# Mutating a nanobody against an Enterococcus cold-shock domain family protein

Target sequence: MKTGTVKSFNHKRGYGFIIAEDGSEIFVHQTGICMPGFRKLLEGQAVEYETAEYEGRTKAVNVTVIE

Starting nanobody, numbered sequentially: QVQLQESGGGLVQPGGSLRLSCAASGFTFSDDAMYWVRQAPEKGLEWVSTILSKTGRGYYKDSVKGRFTVSRDNAKNTLYLQMNSLKPEDAAQYYCAKRDEDRDPYSRGANSYDYRGQGTQVTVSS

Every structure and binding outcome here is a computed prediction, not a measurement.

## Mutant 1

Which way does predicted binding move with the binder mutations R to N at position 99, E to I at 101 and S to Y at 107?

Result: Sharply downward, so the starting design remains the running best. The mutations remove salt bridges from binder R99 to target E25 and from binder E101 to target K7. Bulky tyrosine also replaces a serine that hydrogen-bonds to the target backbone at F27 and T58. No reliable pose emerges to separate these effects.

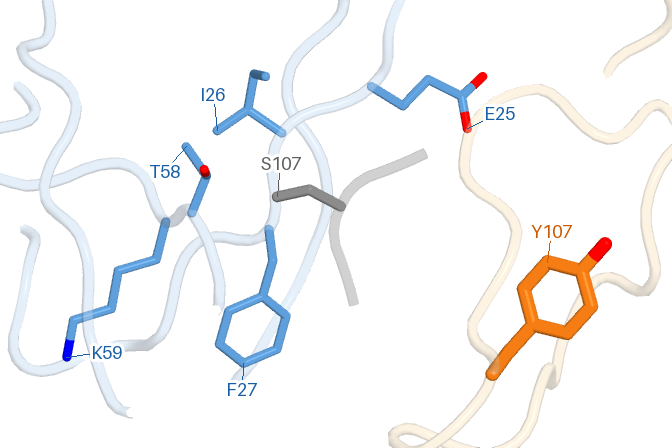
S to Y at position 107, overlaid on the earlier pose, with the old side chain gray, the new one orange and target residues, including F27 and T58, blue. Each close-up shows one of several predicted models, with close polar atoms joined by dashes; the text counts only contacts that most of the models share.

## Mutant 2

With L to K at position 52 and R to H at 108, is the binder predicted to hold on as well?

Result: No, far less well, and both are dropped. Binder L52 lies against target K7 and E43, so lysine there might be repelled by K7. Histidine is shorter than binder R108, which reaches target F17 and E25. The mutant's placement is uncertain.

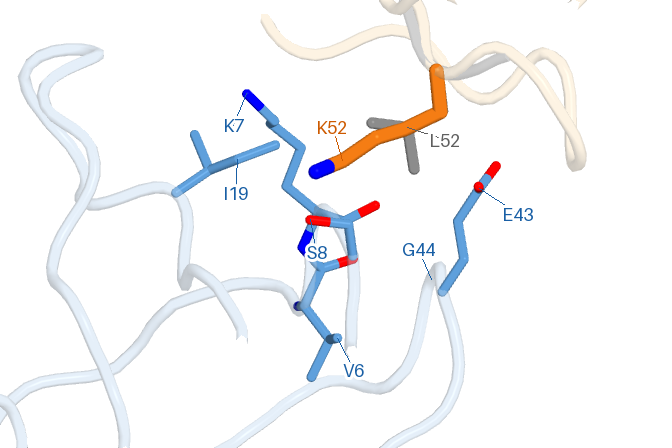
L to K at position 52, overlaid near target K7 and E43.

## Mutant 3

What is the predicted binding outcome of D to G at position 104 and P to G at 105?

Result: An improvement, and both enter the running best. Binder D104 has no steady contact, while P105 rests on target Y15. The glycines only graze target Y15 and F27, but binder S107 gains contact with target I26. Added flexibility may help this CDR3 loop settle.

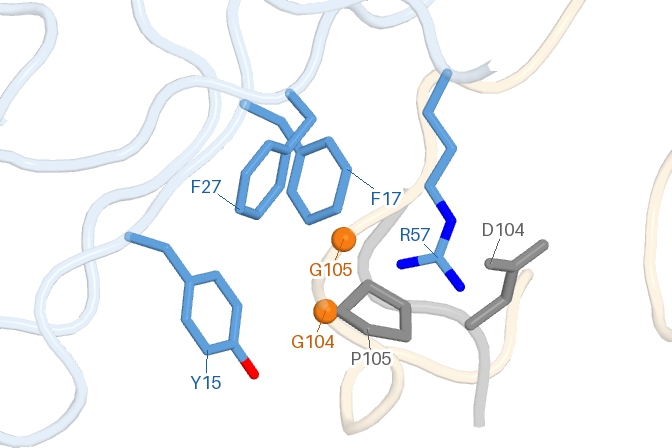
Glycine replacements at positions 104 and 105, near target Y15 and F27.

## Mutant 4

Do R to N at position 99 and S to E at 107 reduce affinity?

Result: Yes, predicted affinity falls greatly, and neither is kept. No dependable pose is found. Neutral asparagine cannot retain the salt bridge to target E25, and glutamate probably fits poorly where serine bonds to the target backbone.

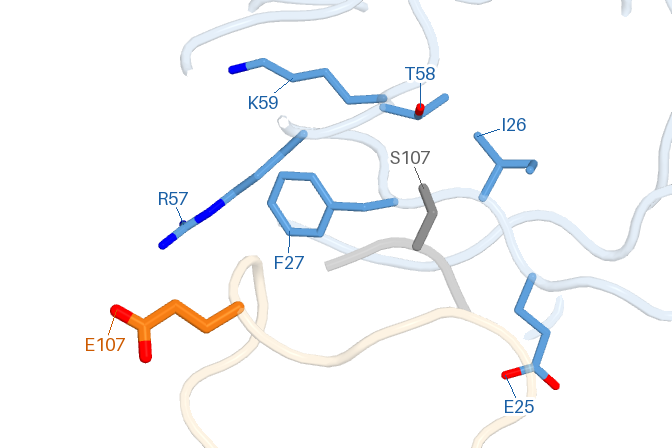
S to E at position 107, overlaid near target F27 and T58.

## Mutant 5

D to E at position 102 and A to P at 110: tighter, looser or the same?

Result: Predicted looser, so the running best stands. Binder position 102 loses a faint contact with target R13, and position 110 shifts from target G23 to D22. Binder A33 and R108 lose their packing against target K7 and F17 respectively, which may explain the decline.

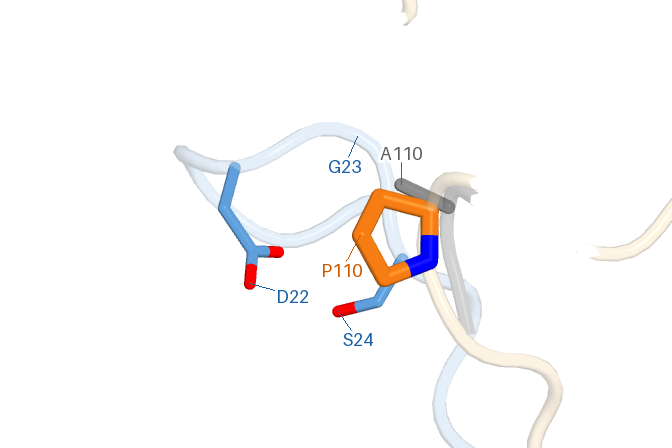
A to P at position 110, beside target D22 and G23.

## Mutant 6

Which way does binding move with L to Y at position 52 and D to I at 102?

Result: Predicted binding deteriorates greatly, and both are discarded. The mutant cannot be placed reliably. Binder D102 only brushes target R13, whereas L52 nestles against target K7 and E43, so crowding by tyrosine is plausible but unproven.

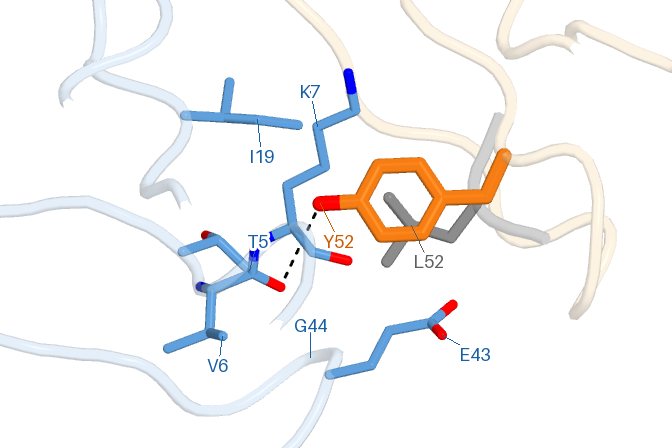
L to Y at position 52, near target K7, I19 and E43.

## Mutant 7

With R to I at position 108 and A to L at 110, does the binder hold on as well?

Result: No, its predicted hold is far weaker, and neither stays. Isoleucine cannot reproduce arginine's salt bridge to target E25, and leucine may be too large where alanine meets target G23. Without a trustworthy pose, both explanations are tentative.

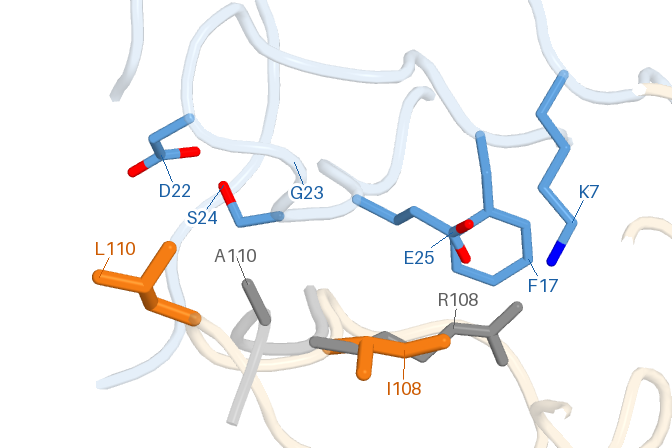
R to I at position 108 and A to L at 110, near target F17, G23 and E25.

## Mutant 8

What is the binding outcome of R to K at both positions 57 and 99?

Result: A predicted reduction, leaving the running best unchanged. The lysines preserve the arginines' contacts: binder K57 grazes target G44, and binder K99 pairs with target E25. However, binder R108 loses its side-chain contacts with target F17 and E25, suggesting an indirect cost.

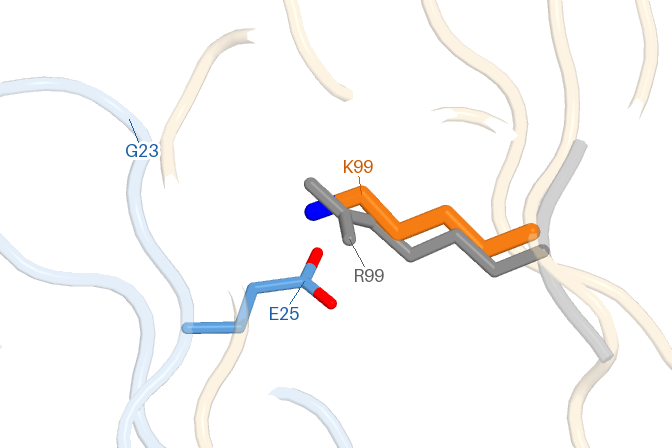
R to K at position 99, near target G23 and E25.

## Mutant 9

Do R to K at position 99 and R to V at 108 reduce affinity?

Result: Yes, expected affinity drops steeply, and both are rejected. Both arginines form salt bridges with target E25. Lysine retains the charge, but short, branched valine loses it and may reshape the loop. No pose is firm enough to confirm this.

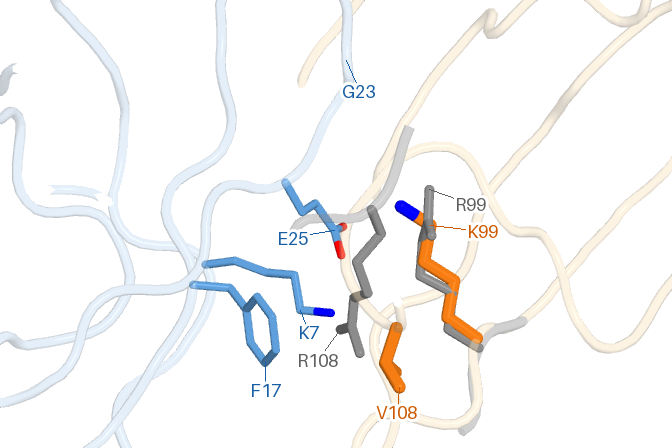
R to K at position 99 and R to V at 108, overlaid near target F17 and E25.

## Mutant 10

T to G at position 55 and R to A at 108: tighter, looser or the same?

Result: Predicted much looser, so neither is carried forward. Glycine removes the side chain that hydrogen-bonds to target E43, and alanine lacks arginine's reach toward target F17 and E25. Weakening CDR2 and CDR3 together may explain why no convincing pose appears.

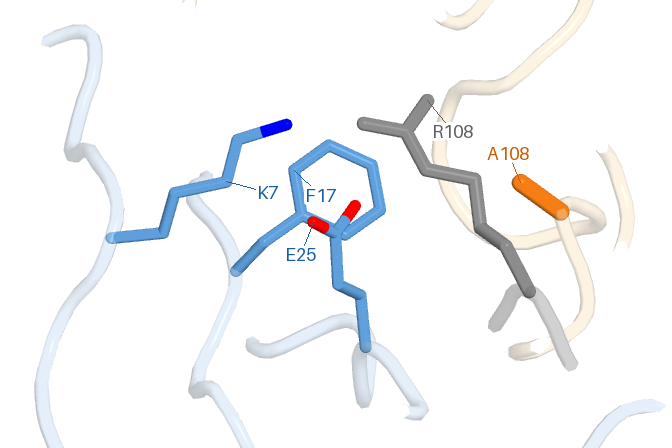
R to A at position 108, overlaid near target F17 and E25.

## Mutant 11

Which way does binding move with T to A at position 55 and S to R at 107?

Result: Downward in the prediction, and the running best stands. Binder A55 only skims target E43, losing threonine's hydrogen bonds. Binder R107 still touches target T58 but lacks serine's bonds to the target backbone. Small hydroxyl side chains seem to suit these sites.

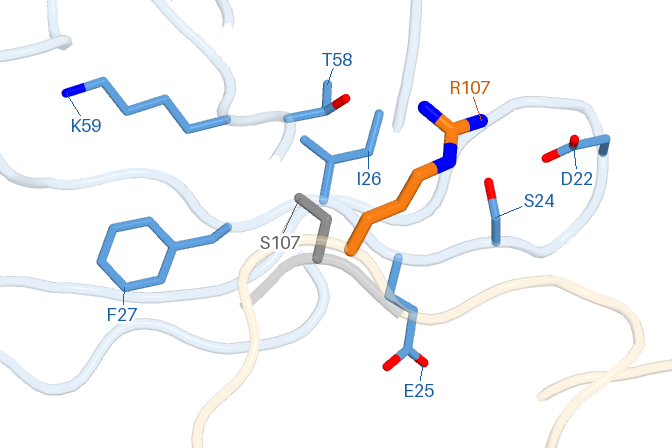
S to R at position 107, near target F27 and T58.

## Mutant 12

With Y to N at position 35 and L to I at 52, does the binder hold on as well?

Result: No, it is predicted to hold less well, and both are dropped. Binder I52 keeps leucine's contacts with target K7 and E43. Binder N35 loses tyrosine's hydrogen bonds to target K7 and E25, making its shorter reach the likelier cause.

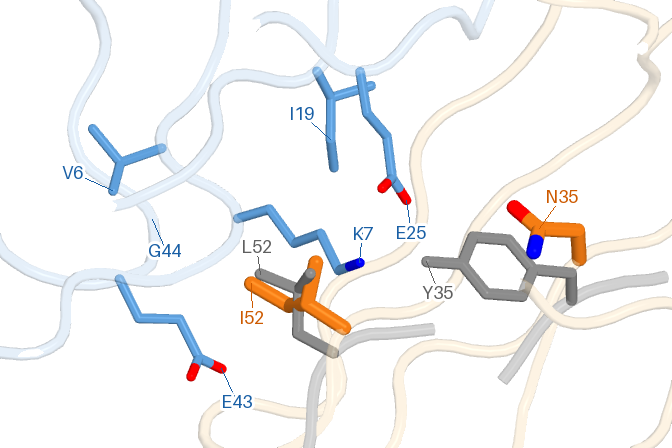
Y to N at position 35 and L to I at 52, near target K7, E25 and E43.

## Mutant 13

What is the binding outcome of Y to E at position 59 and A to P at 110?

Result: A predicted improvement, and both join the running best. Binder E59 keeps tyrosine's contacts with target T5 and I19 and adds a hydrogen bond to T5. Binder P110 meets target D22 instead of G23. Elsewhere, binder T50, R57 and R99 gain contacts with target I19, T5 and G23 respectively, while binder R108 loses its side-chain contacts. Since mutant 5 also carries the proline, glutamate may drive the gain, though it is not tested alone.

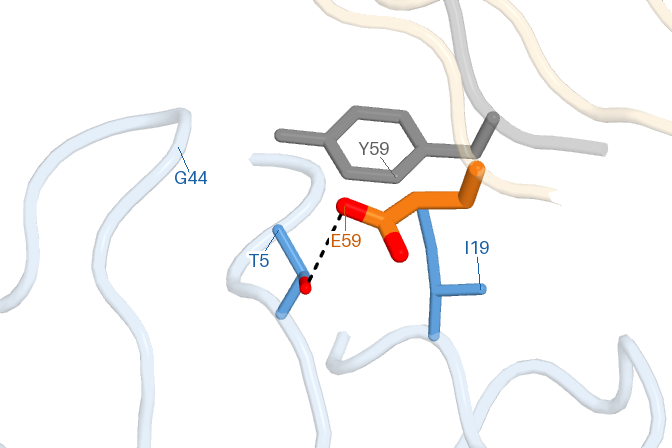
Y to E at position 59, beside target T5 and I19.

## Mutant 14

Do Y to K at position 35 and L to Y at 52 reduce affinity?

Result: Yes, computed affinity falls sharply, and neither is kept. The pose is unresolved. Lysine puts positive charge where tyrosine bonds to target K7 and E25, possibly repelling K7. The new tyrosine may overfill leucine's site between target K7, I19 and E43.

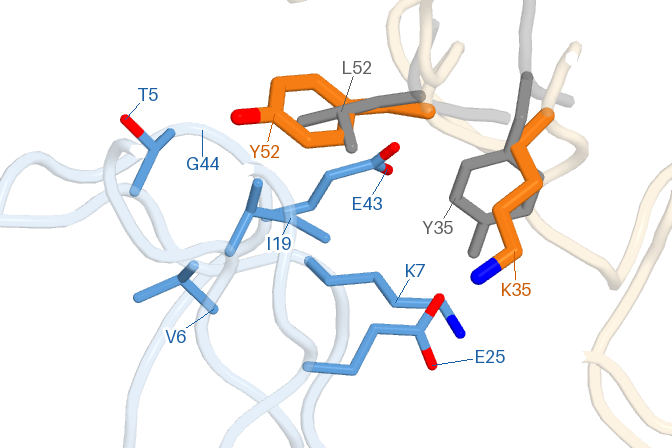
Y to K at position 35 and L to Y at 52, near target K7, I19 and E25.

## Mutant 15

A to Y at position 33, L to Y at 52 and R to H at 108: tighter, looser or the same?

Result: Predicted far looser, and all are discarded. Binder A33 and L52 both border target K7, so two rings may crowd it. Binder R108 now bonds to target E25 only through its backbone, and with no reliable pose, histidine's effect is unclear.

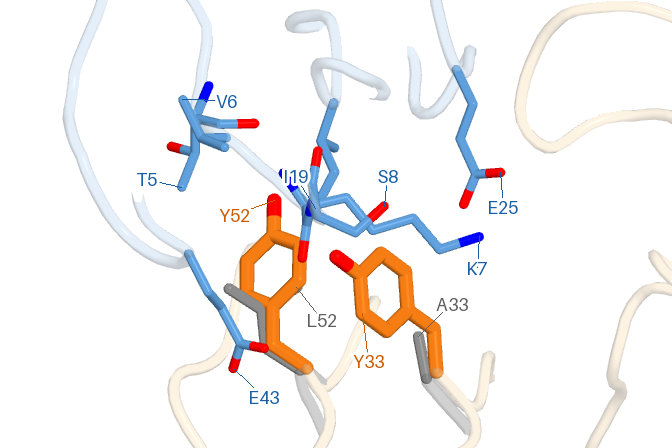
Tyrosine replacements at positions 33 and 52, overlaid near target K7 and E43.

## Mutant 16

Which way does binding move with Y to R at position 106 and S to L at 107?

Result: Modelled binding deteriorates greatly, so the running best stands. Binder Y106 lies against and hydrogen-bonds to target R57. Its replacement only grazes target E25 and R57, perhaps repelled by the latter. Binder L107 touches target T58 but lacks the hydroxyl for serine's bonds to the target backbone.

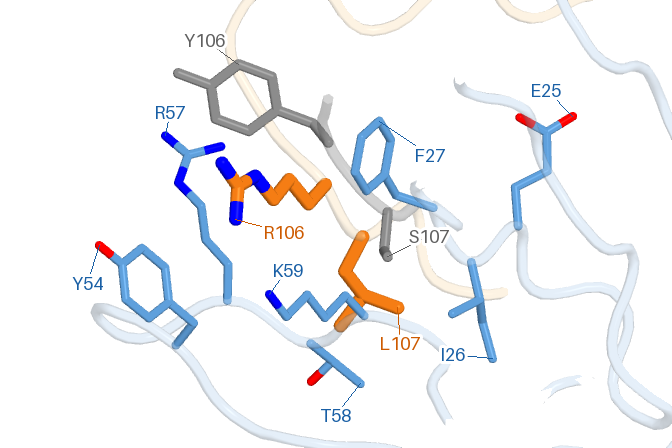
Y to R at position 106 and S to L at 107, near target F27, R57 and T58.

## Mutant 17

With A to I at position 33, R to K at 57 and G to D at 104, does the binder hold on as well?

Result: Yes, even better by prediction, and all three are kept. Binder I33 firms up alanine's faint contact with target K7. Binder K57 retains arginine's contacts with target T5 and G44 and adds packing against G44. Binder D104 rests on target Y15 and F27, which glycine only brushes, and binder D102 gains a salt bridge to target K7. Fuller packing may help, but no single mutation can be credited.

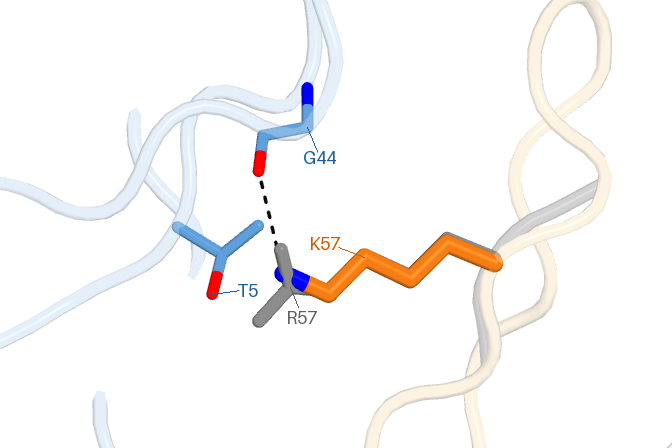
R to K at position 57, beside target T5 and G44.

## What the predictions favor

The overall best design is mutant 17: QVQLQESGGGLVQPGGSLRLSCAASGFTFSDDIMYWVRQAPEKGLEWVSTILSKTGKGEYKDSVKGRFTVSRDNAKNTLYLQMNSLKPEDAAQYYCAKRDEDRDGYSRGPNSYDYRGQGTQVTVSS

It differs from the start by I33, K57, E59, G105 and P110. Its predicted binding is far better, with moderate confidence in the modelled interface.

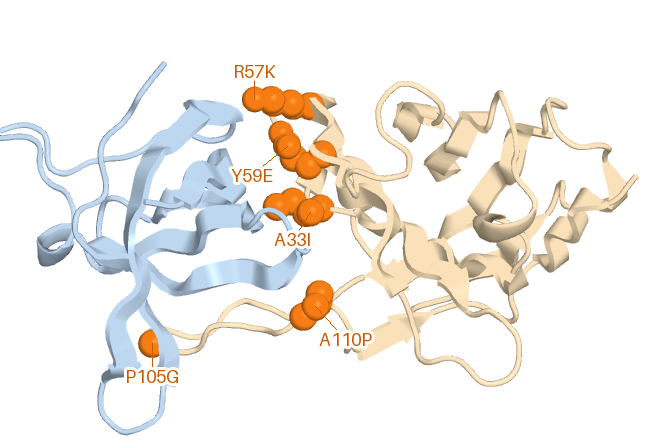
The final complex, with the target pale blue, the binder pale orange and side chains that differ from the start as orange spheres.

The predictions favor binder Y35 and a positive R99 facing target E25, a small hydroxyl at binder 107 for the target backbone at F27 and T58, and binder Y106 against target R57. Target E43 is best met by aliphatic L52 and hydrogen-bonding T55 on the binder. Gains, always from combined mutations, accompany a hydrogen-bond acceptor facing target T5, fuller packing against target K7 and glycine at binder 105.

They disfavor tyrosine or lysine at binder 52, larger residues at 107, and replacing Y35 or R99. Every mutant replacing binder R108 also fares far worse, although that mutation never occurs alone and its final backbone-only contact does not explain the preference.